# Fitting an antibody to a charged strand of a DUF4286 protein

A protein surface that mixes acidic and basic side chains poses an awkward problem. A binder must compensate the polar groups it takes away from water, yet a charge that suits one residue may repel its neighbour. Here the target was a DUF4286 domain-containing protein from an Acidobacteriota bacterium, and the binder was an antibody Fv. All structures and binding outcomes were estimated by computation, and none was measured.

Target sequence: MLVYEVTVCLQYADEEAFRGFMTEAHIPDIVATGCFDQVSFQRLGEKHFRTQYQALHQEDLDRYLTQHAPQFREDFLKHFPGETEVERQVWTIEQSWS

Starting Fv: VH: QVQLVQSGAEVKKPGSSVKVSCKASGGTSSAPVISWVRQAPGQGLEWMGWIYTKGGITNYAQKFQGRVIITADESSNTAYMELNSLKSEDTAVYYCAKSLAYDYDGDELRPTLVFAIWGQGTMVTVSS VL: DIVLTQTPLSLPVSLGDQASISCRSSQSLLDSYGFNVLHWYLQKPGQSPKLLIYKASYRFSGVPDRFSGSGSGTDFTLKISRVEAEDLGVYFCSQDLSTSSVTFGAGTKLELK

The predicted pose of the binder on its target:
């Protein structure tokens, strides 16, 4: 299992507009691709957000990154055209407990 | 509010080197992408290069390739610009500037080289 | 490198006038996302430059609405609807189409008649 992690720091963008876009359009549309089995949207204090997309298999993440991610990145940039600092990482889940 | 504070003015001889510092301070003190821009007296602006301070990724203007070295110390939130083999035409005010935005995917860094915050400038005079 | 040509180099005005400054690029500044990556700065005497407009038409935070940017491709305009004393100085356009080559126009000095 893998986690595709996207961290967004807002600089000058409207935080309420960002939250609305992410929760009402962007993340739901990404979930609809079927590439991820769990998704969480998290906040670290003011204007600092993280979305973690869990993929069951490497193939699911690869399909997202090649077939869907370019369009979602373009759509994001058109809504926030230079007001965000974005970092992406991929984590391999070594073990989970429940 | 992030502020960029630069080191003081310097007078240098031709053939020597100068190293200018740029410290990010105030608020949360973050300036992940820093550019260096210079302005000769009565002249326009000239971009020299940028650094991604979190990983040391750099990119230099072709004119300064081989003469400029841009570095950063992440622990002190300080970027540095070193210019070697100084000539009289290098007499200028040197600015550091924070980029408006960036996108980093762990492999490719795409800065938006639009300068939202500028340091106060550092005058470097090259004379014999 | 992409050459930016500003006109006029000097623009004498009276306070309250409308002012218009042109920046022409040697090649299209339209990026792959459909943005025109042309930006405007003001440098007042004795100060560092300050960002006014980015990506042709987006006003930076805190910039008065009397400043507006327009244009696409190779031809861009900065307009000031009513010039105030604090608007005097040198205006620069800039482009960042490539992350390895940022260039600036030579500047337009906005000054009193």
């Amino acid at each position: 299992m893998l986690v595709y992690e996207v961290t967004v720091c807002l600089q000058y963008a409207d935080e309420e507009a960002f939250r609305g876009f992410m929760t009402e359009a962007h993340i739901p549309d990404i979930v609809a691709t079927g590439c991820f089995d769990q998704v969480s949207f998290q906040r670290l204090g003011e204007k600092h957000f993280r979305t973690q997309y869990q993929a069951l298999h490497q193939e699911d993440l690869d399909r997202y990154l090649t077939q869907h991610a370019p369009q979602f990145r373009e759509d994001f940039l058109k809504h926030f055209p230079g007001e965000t600092e974005v970092e992406r990482q991929v984590w391999t889940i070594e073990q989970s407990w429940s | 509010q992030v502020q960029l504070v630069q080191s003081g003015a310097e007078v240098k001889k031709p053939g020597s080197s100068v190293k200018v510092s740029c410290k990010a301070s105030g608020g949360t003190s973050s300036a992940p992408v820093i550019s260096w821009v210079r302005q000769a007296p009565g002249q326009g602006l000239e971009w020299m290069g940028w650094i991604y301070t979190k990983g040391g990724i750099t990119n230099y203007a072709q004119k300064f390739q081989g003469r400029v070295i841009i570095t950063a110390d992440e622990s002190s939130n300080t970027a540095y610009m070193e210019l070697n083999s100084l000539k009289s035409e290098d007499t200028a005010v040197y600015y550091c500037a924070k980029s408006l935005a960036y996108d980093y995917d762990g492999d490719e860094l795409r800065p938006t080289l639009v300068f939202a915050i500028w340091g106060q400038g550092t005058m470097v005079t090259v004379s014999s | 490198d992409i050459v930016l040509t500003q006109t006029p180099l000097s623009l004498p005005v009276s306070l309250g006038d409308q002012a218009s400054i042109s920046c022409r690029s040697s090649q299209s500044l339209l990026d792959s996302y459909g943005f025109n990556v042309l930006h405007w700065y003001l440098q007042k005497p004795g100060q560092s430059p300050k960002l006014l407009i980015y990506k042709a038409s987006y006003r930076f935070s805190g910039v008065p609405d009397r400043f507006s940017g327009s244009g696409s491709g190779t031809d861009f305009t900065l307009k000031i609807s009513r010039v105030e004393a604090e608007d005097l100085g040198v205006y620069f356009c800039s482009q960042d189409l490539s992350t390895s080559s940022v260039t600036f126009g030579a500047g337009t000095k906005l000054e009193l008649k």

Antibody residues are marked VH or VL and numbered sequentially along each chain; unmarked residues belong to the target.

In the starting model, CDR-H3 paired with a target strand through backbone hydrogen bonds to V86 and R88. VH K98, K54 and D103 formed salt bridges with E85, E87 and R88, respectively. VL aromatic rings covered helical L77 and loop residues Y12 and P81. Each mutant was made from, and compared with, the best design so far, called the incumbent.

## The VH loops along the strand

Mutant 1 combined VH Y102W and G106Y in CDR-H3, and computed binding went down sharply. The tryptophan kept the backbone bond to V86 but hydrogen-bonded to E85 instead of E87. VH Y106 reached L65 and V90, while VH Y52 lost its bond to E87. Replacing a flexible glycine may have strained the loop, though neither edit was tested alone.

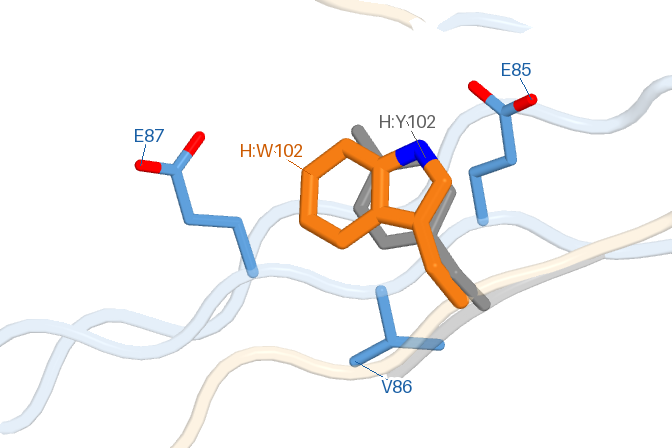
VH Y102W beside target E85, V86 and E87, with the old side chain gray, the new one orange and target residues blue. The close-ups each come from a single predicted structure, whose polar contacts are dashed; a bond that most other predictions lack is treated as absent in the text.

Mutant 2, with VH S30R in CDR-H1 and VH D103E, was predicted to be tolerated, with no clear gain. The arginine found no stable partner. The longer acid gave up packing against V86 but preserved the R88 salt bridge, suggesting that either carboxylate could serve. The incumbent stayed.

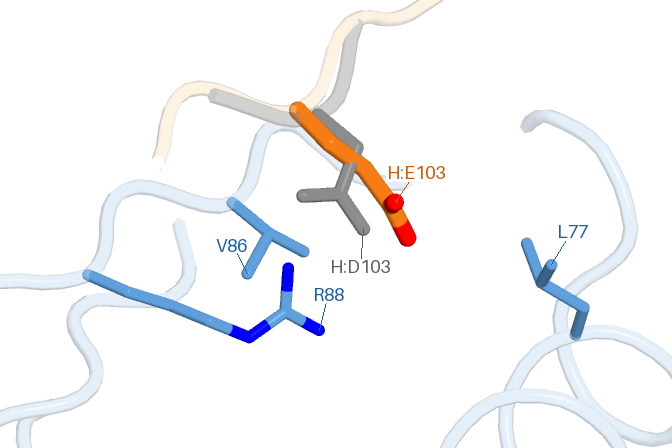
VH D103E with target L77, V86 and R88.

Mutant 3 carried VH P32K, Y52I and D105W with VL S61L, and was a poorer predicted binder. VH K32 and VL L61 kept their predecessors' contacts with E85 and Y12, and the tryptophan spread over Y4, L65, R88 and V90. Isoleucine, however, could not replace the CDR-H2 tyrosine's hydrogen bond to E87. The added nonpolar contact apparently did not repay the combined costs.

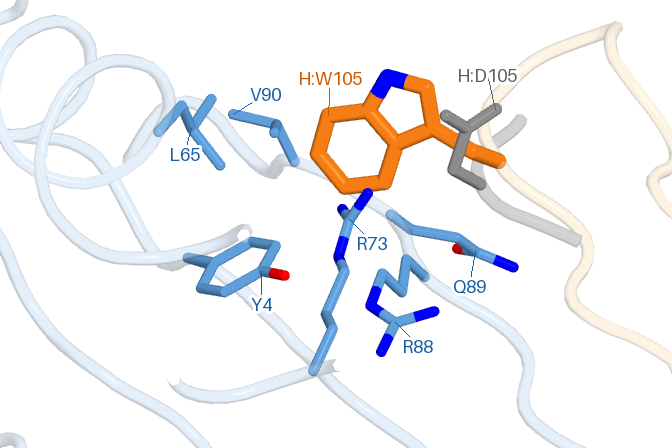
VH D105W among target Y4, L65, R73, R88, Q89 and V90.

VH Y52D and Y104S, in mutant 4, were predicted to be severely damaging. No reliable binding geometry emerged, so the explanation is conjecture. An aspartate replacing the hydrogen-bond donor to E87 could have repelled that glutamate, while the serine altered a position whose backbone had paired with V86 and R88.

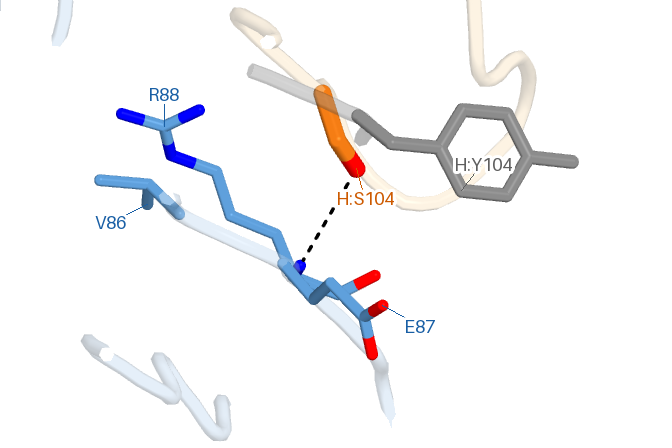
VH Y104S with target V86, E87 and R88.

With VH Y104L and D105E, mutant 5 left computed binding essentially unchanged. Leucine retained both backbone bonds and lay against E87, so strand pairing did not require a ring there. VH E105 bridged to helical R73, which the shorter aspartate had only grazed, but this was not enough to displace the incumbent.

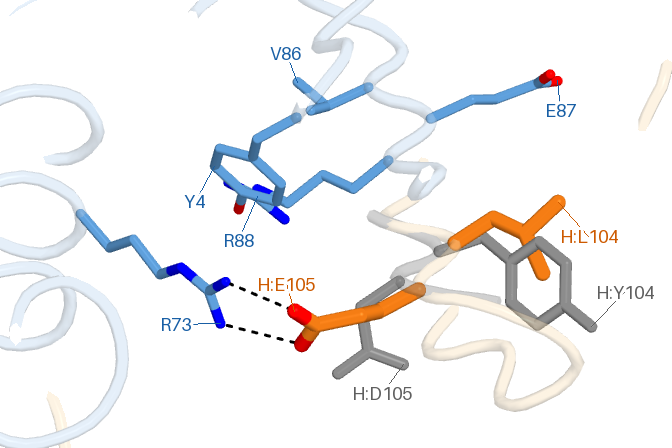
VH Y104L and D105E with target Y4, R73, V86, E87 and R88.

## The VL aromatics and neighbouring VH contacts

Mutant 6 paired VL Y33D in CDR-L1 with VL Y58N in CDR-L2 and was inferior by the score. The aspartate traded packing on E74 for a salt bridge with R73, while still touching L77. The asparagine lost contact with P81. Aromatic rings stack well against proline, so that loss may have outweighed the new ion pair.

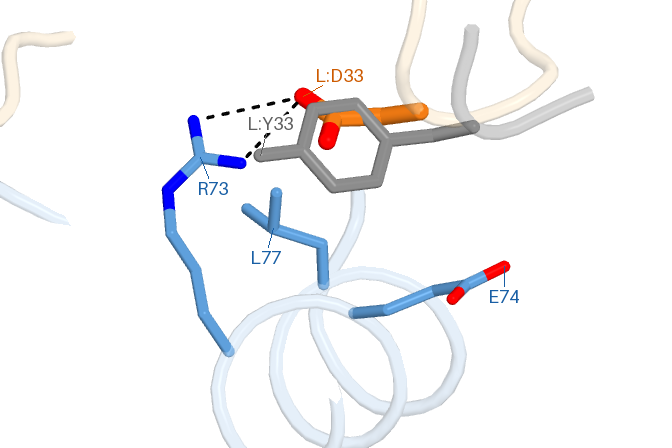
VL Y33D beside target R73, E74 and L77.

Mutant 7 brought together VH T28I, P32Y and D103E and VL S98D, a set computed to be neutral. VH I28 settled against C9 and K47, and VH E103 bridged both R73 and R88. Meanwhile, position 32 of VH lost touch with E85, VH K98 lost its bond to Q11, and VL D98 found no partner. Gains and losses seemingly cancelled, and the edits were dropped.

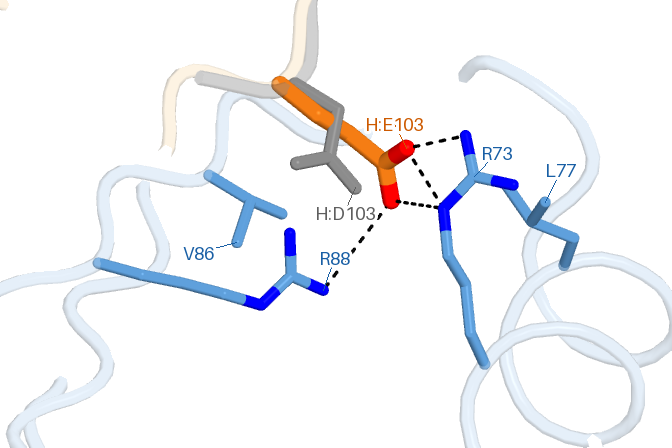
VH D103E with target R73, L77, V86 and R88.

For mutant 8, the edits were VH Y104V and D105I with VL Y33Q and Y58F, and computed binding fell steeply. The complex could not be modelled with confidence. Removing an acid near R73 and R88, together with the VL ring covering E74 and L77, may have weakened adjoining patches, but no single cause could be identified.

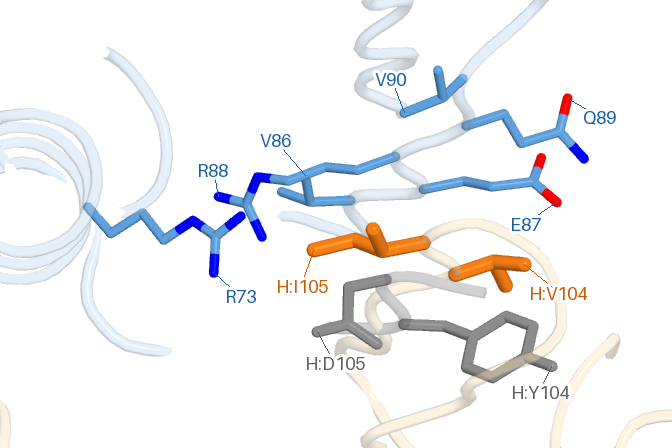
VH Y104V and D105I with target R73, V86, E87, R88 and V90.

The pairing of VH Y102F with VL F35I in mutant 9 was computed to be unfavorable. Phenylalanine maintained strand pairing and added a backbone bond to T84, but lacked the hydroxyl for bonding to E87. The CDR-L1 isoleucine no longer engaged L77, K78 or P81, plausibly because it lacked the ring's reach and broad face.

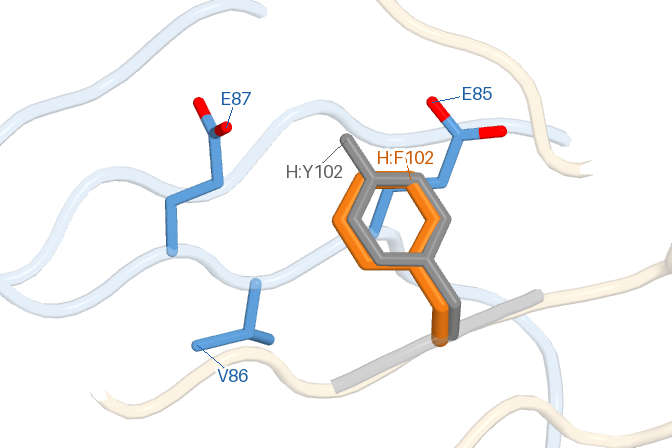
VH Y102F against target E85, V86 and E87.

Mutant 10, bearing VH D103N and VL F35N, was a far poorer predicted binder and yielded no dependable model. One amide removed the charge that had paired with R88; the other put a small polar group where a ring had covered L77 and P81. Either could have been costly.

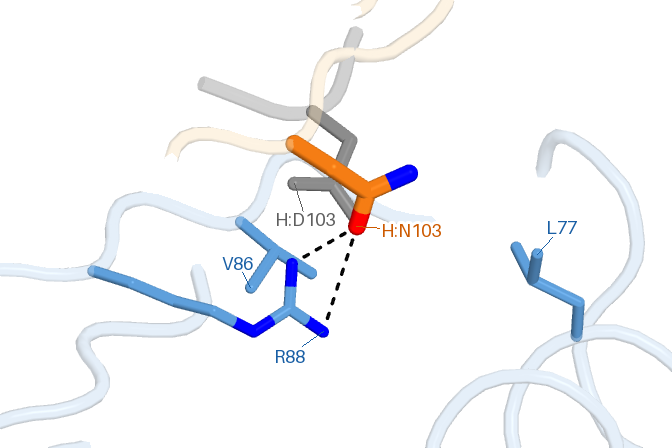
VH D103N with target L77, V86 and R88.

In mutant 11, VH D105Q and VL F60Y were predicted to be damaging. The glutamine hydrogen-bonded to R73 and rested on R88, and the CDR-L2 ring stayed on Y12, although VH L100 lost its own contact with Y12. Looser packing there, or less negative charge near the arginines, might account for the decline.

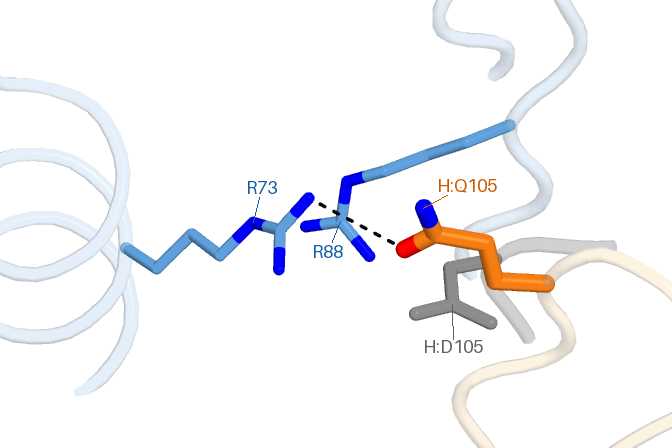
VH D105Q near target R73 and R88.

## CDR-H1, CDR-H3 and the arginine pair

Mutant 12 combined VH S30R, S99A, Y102W and D103E, and computed binding went up. The tryptophan formed backbone bonds with T84 and V86, hydrogen-bonded to E85 and lay along the strand. VH E103 kept the R88 bridge, and position 99 of VH remained out of contact. Although VH P32 and Y52 lost their contacts, CDR-H1 engaged more widely: VH R30 lay against C9 and H48, VH T28 bonded to the L10 backbone, and VH S29 bonded to E85.

Three of these edits had appeared in mutants 1 and 2 without overall benefit, so the gain probably depended on the combination. All four were carried forward in the new incumbent.

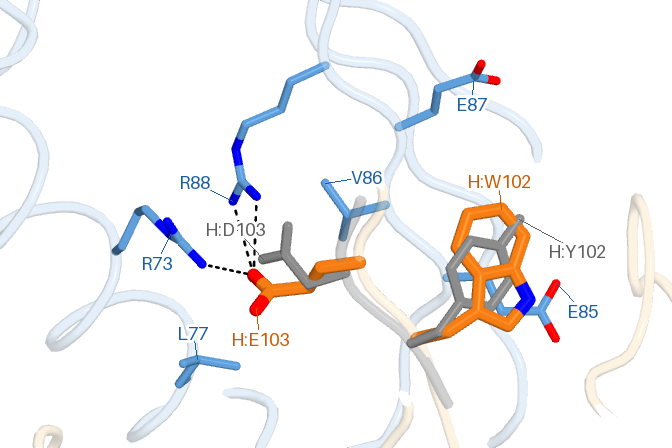
VH Y102W and D103E with target R73, L77 and E85 through R88.

Adding VH A31Y and Y104D gave mutant 13, which was predicted to be advantageous and became the incumbent. The tyrosine only brushed E85 and E87. The aspartate preserved both backbone bonds but sat close to the like charge of E87, so the edited residues' own contacts did not explain the gain. The benefit may have been indirect, since VH D105 now bridged to R88. In this model, VH R30 also paired with E87, and VH E103 reached both arginines.

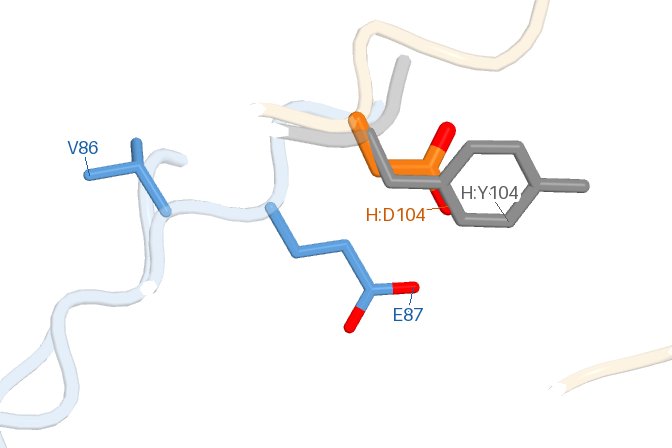
VH Y104D beside target V86 and E87.

Mutant 14 introduced VH S29F, R30S, W102S and E103F and was far inferior by the score, with no trustworthy placement of the antibody. The replaced residues had supplied hydrogen bonds to E85, salt bridges to E87, R73 and R88, and a large ring over the strand. Their joint removal probably left too little chemical complementarity.

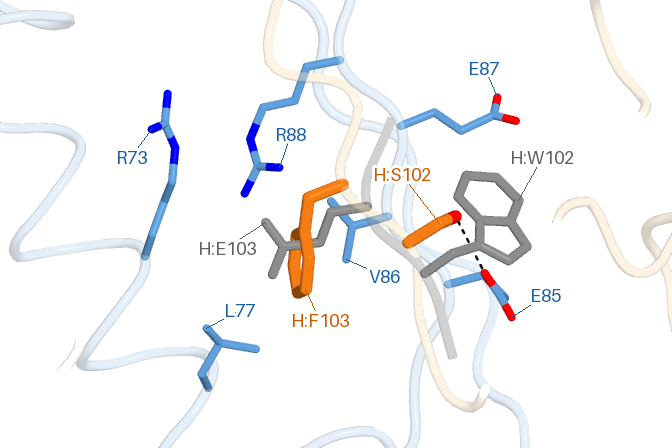
VH W102S and E103F with target R73, L77 and E85 through R88.

Mutant 15, with VH T112D in CDR-H3 and VL Y33D, was a better predicted binder, and both edits were kept. VH D112 scarcely reached G82. VL D33 exchanged the tyrosine's packing on R73, E74 and L77 for a salt bridge with R73, while VL F35 lost contact with K78. Unlike in mutant 6, VL Y58 remained on P81, which may have let the ion pair pay off. The VH background also differed, however, and neither edit was isolated.

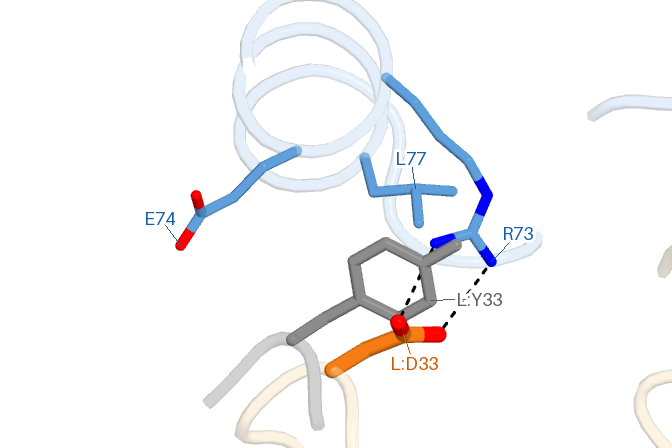
VL Y33D with target R73, E74 and L77.

## What the target asks of a binder

Mutant 15 was the best design overall, with a confidently modelled interface and computed binding far above that of the starting Fv. It carried VH S30R, A31Y, S99A, Y102W, D103E, Y104D and T112D, plus VL Y33D.

Final Fv: VH: QVQLVQSGAEVKKPGSSVKVSCKASGGTSRYPVISWVRQAPGQGLEWMGWIYTKGGITNYAQKFQGRVIITADESSNTAYMELNSLKSEDTAVYYCAKALAWEDDGDELRPDLVFAIWGQGTMVTVSS VL: DIVLTQTPLSLPVSLGDQASISCRSSQSLLDSDGFNVLHWYLQKPGQSPKLLIYKASYRFSGVPDRFSGSGSGTDFTLKISRVEAEDLGVYFCSQDLSTSSVTFGAGTKLELK

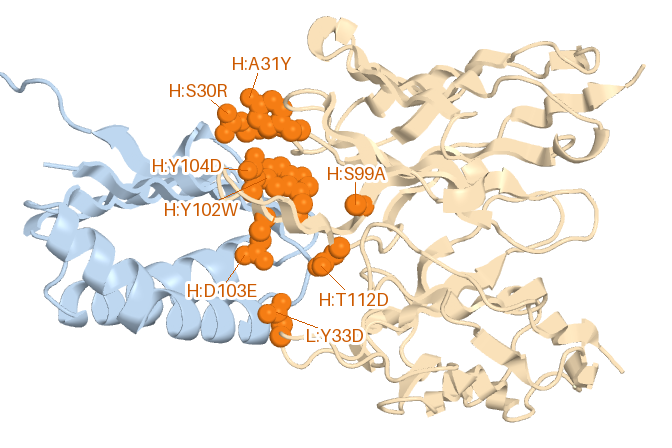
The final complex, with the target pale blue, the binder pale orange and side chains that differ from the start as orange spheres.

The predictions favored a CDR-H3 backbone paired with T84, V86 and R88. At VH 102, they favored a large aromatic able to donate a hydrogen bond, whereas at VH 104 tyrosine, leucine and aspartate all supported pairing. Around this core, charges were matched locally: VH R30, K54 and K98 faced E85 and E87, while acids at VH 103, VH 105 and VL 33 faced R73 and R88. CDR-H1 added polar contacts to L10 and Q11, and VL F35, Y58 and F60 provided aromatic cover for L77, P81 and Y12.

Although the edits were only tested in groups, the predictions argued against neutralizing VH 103 or 105, shrinking VH 102, removing the rings at VL 35 or 58, and placing an acid at VH 52 or a bulky residue at VH 106.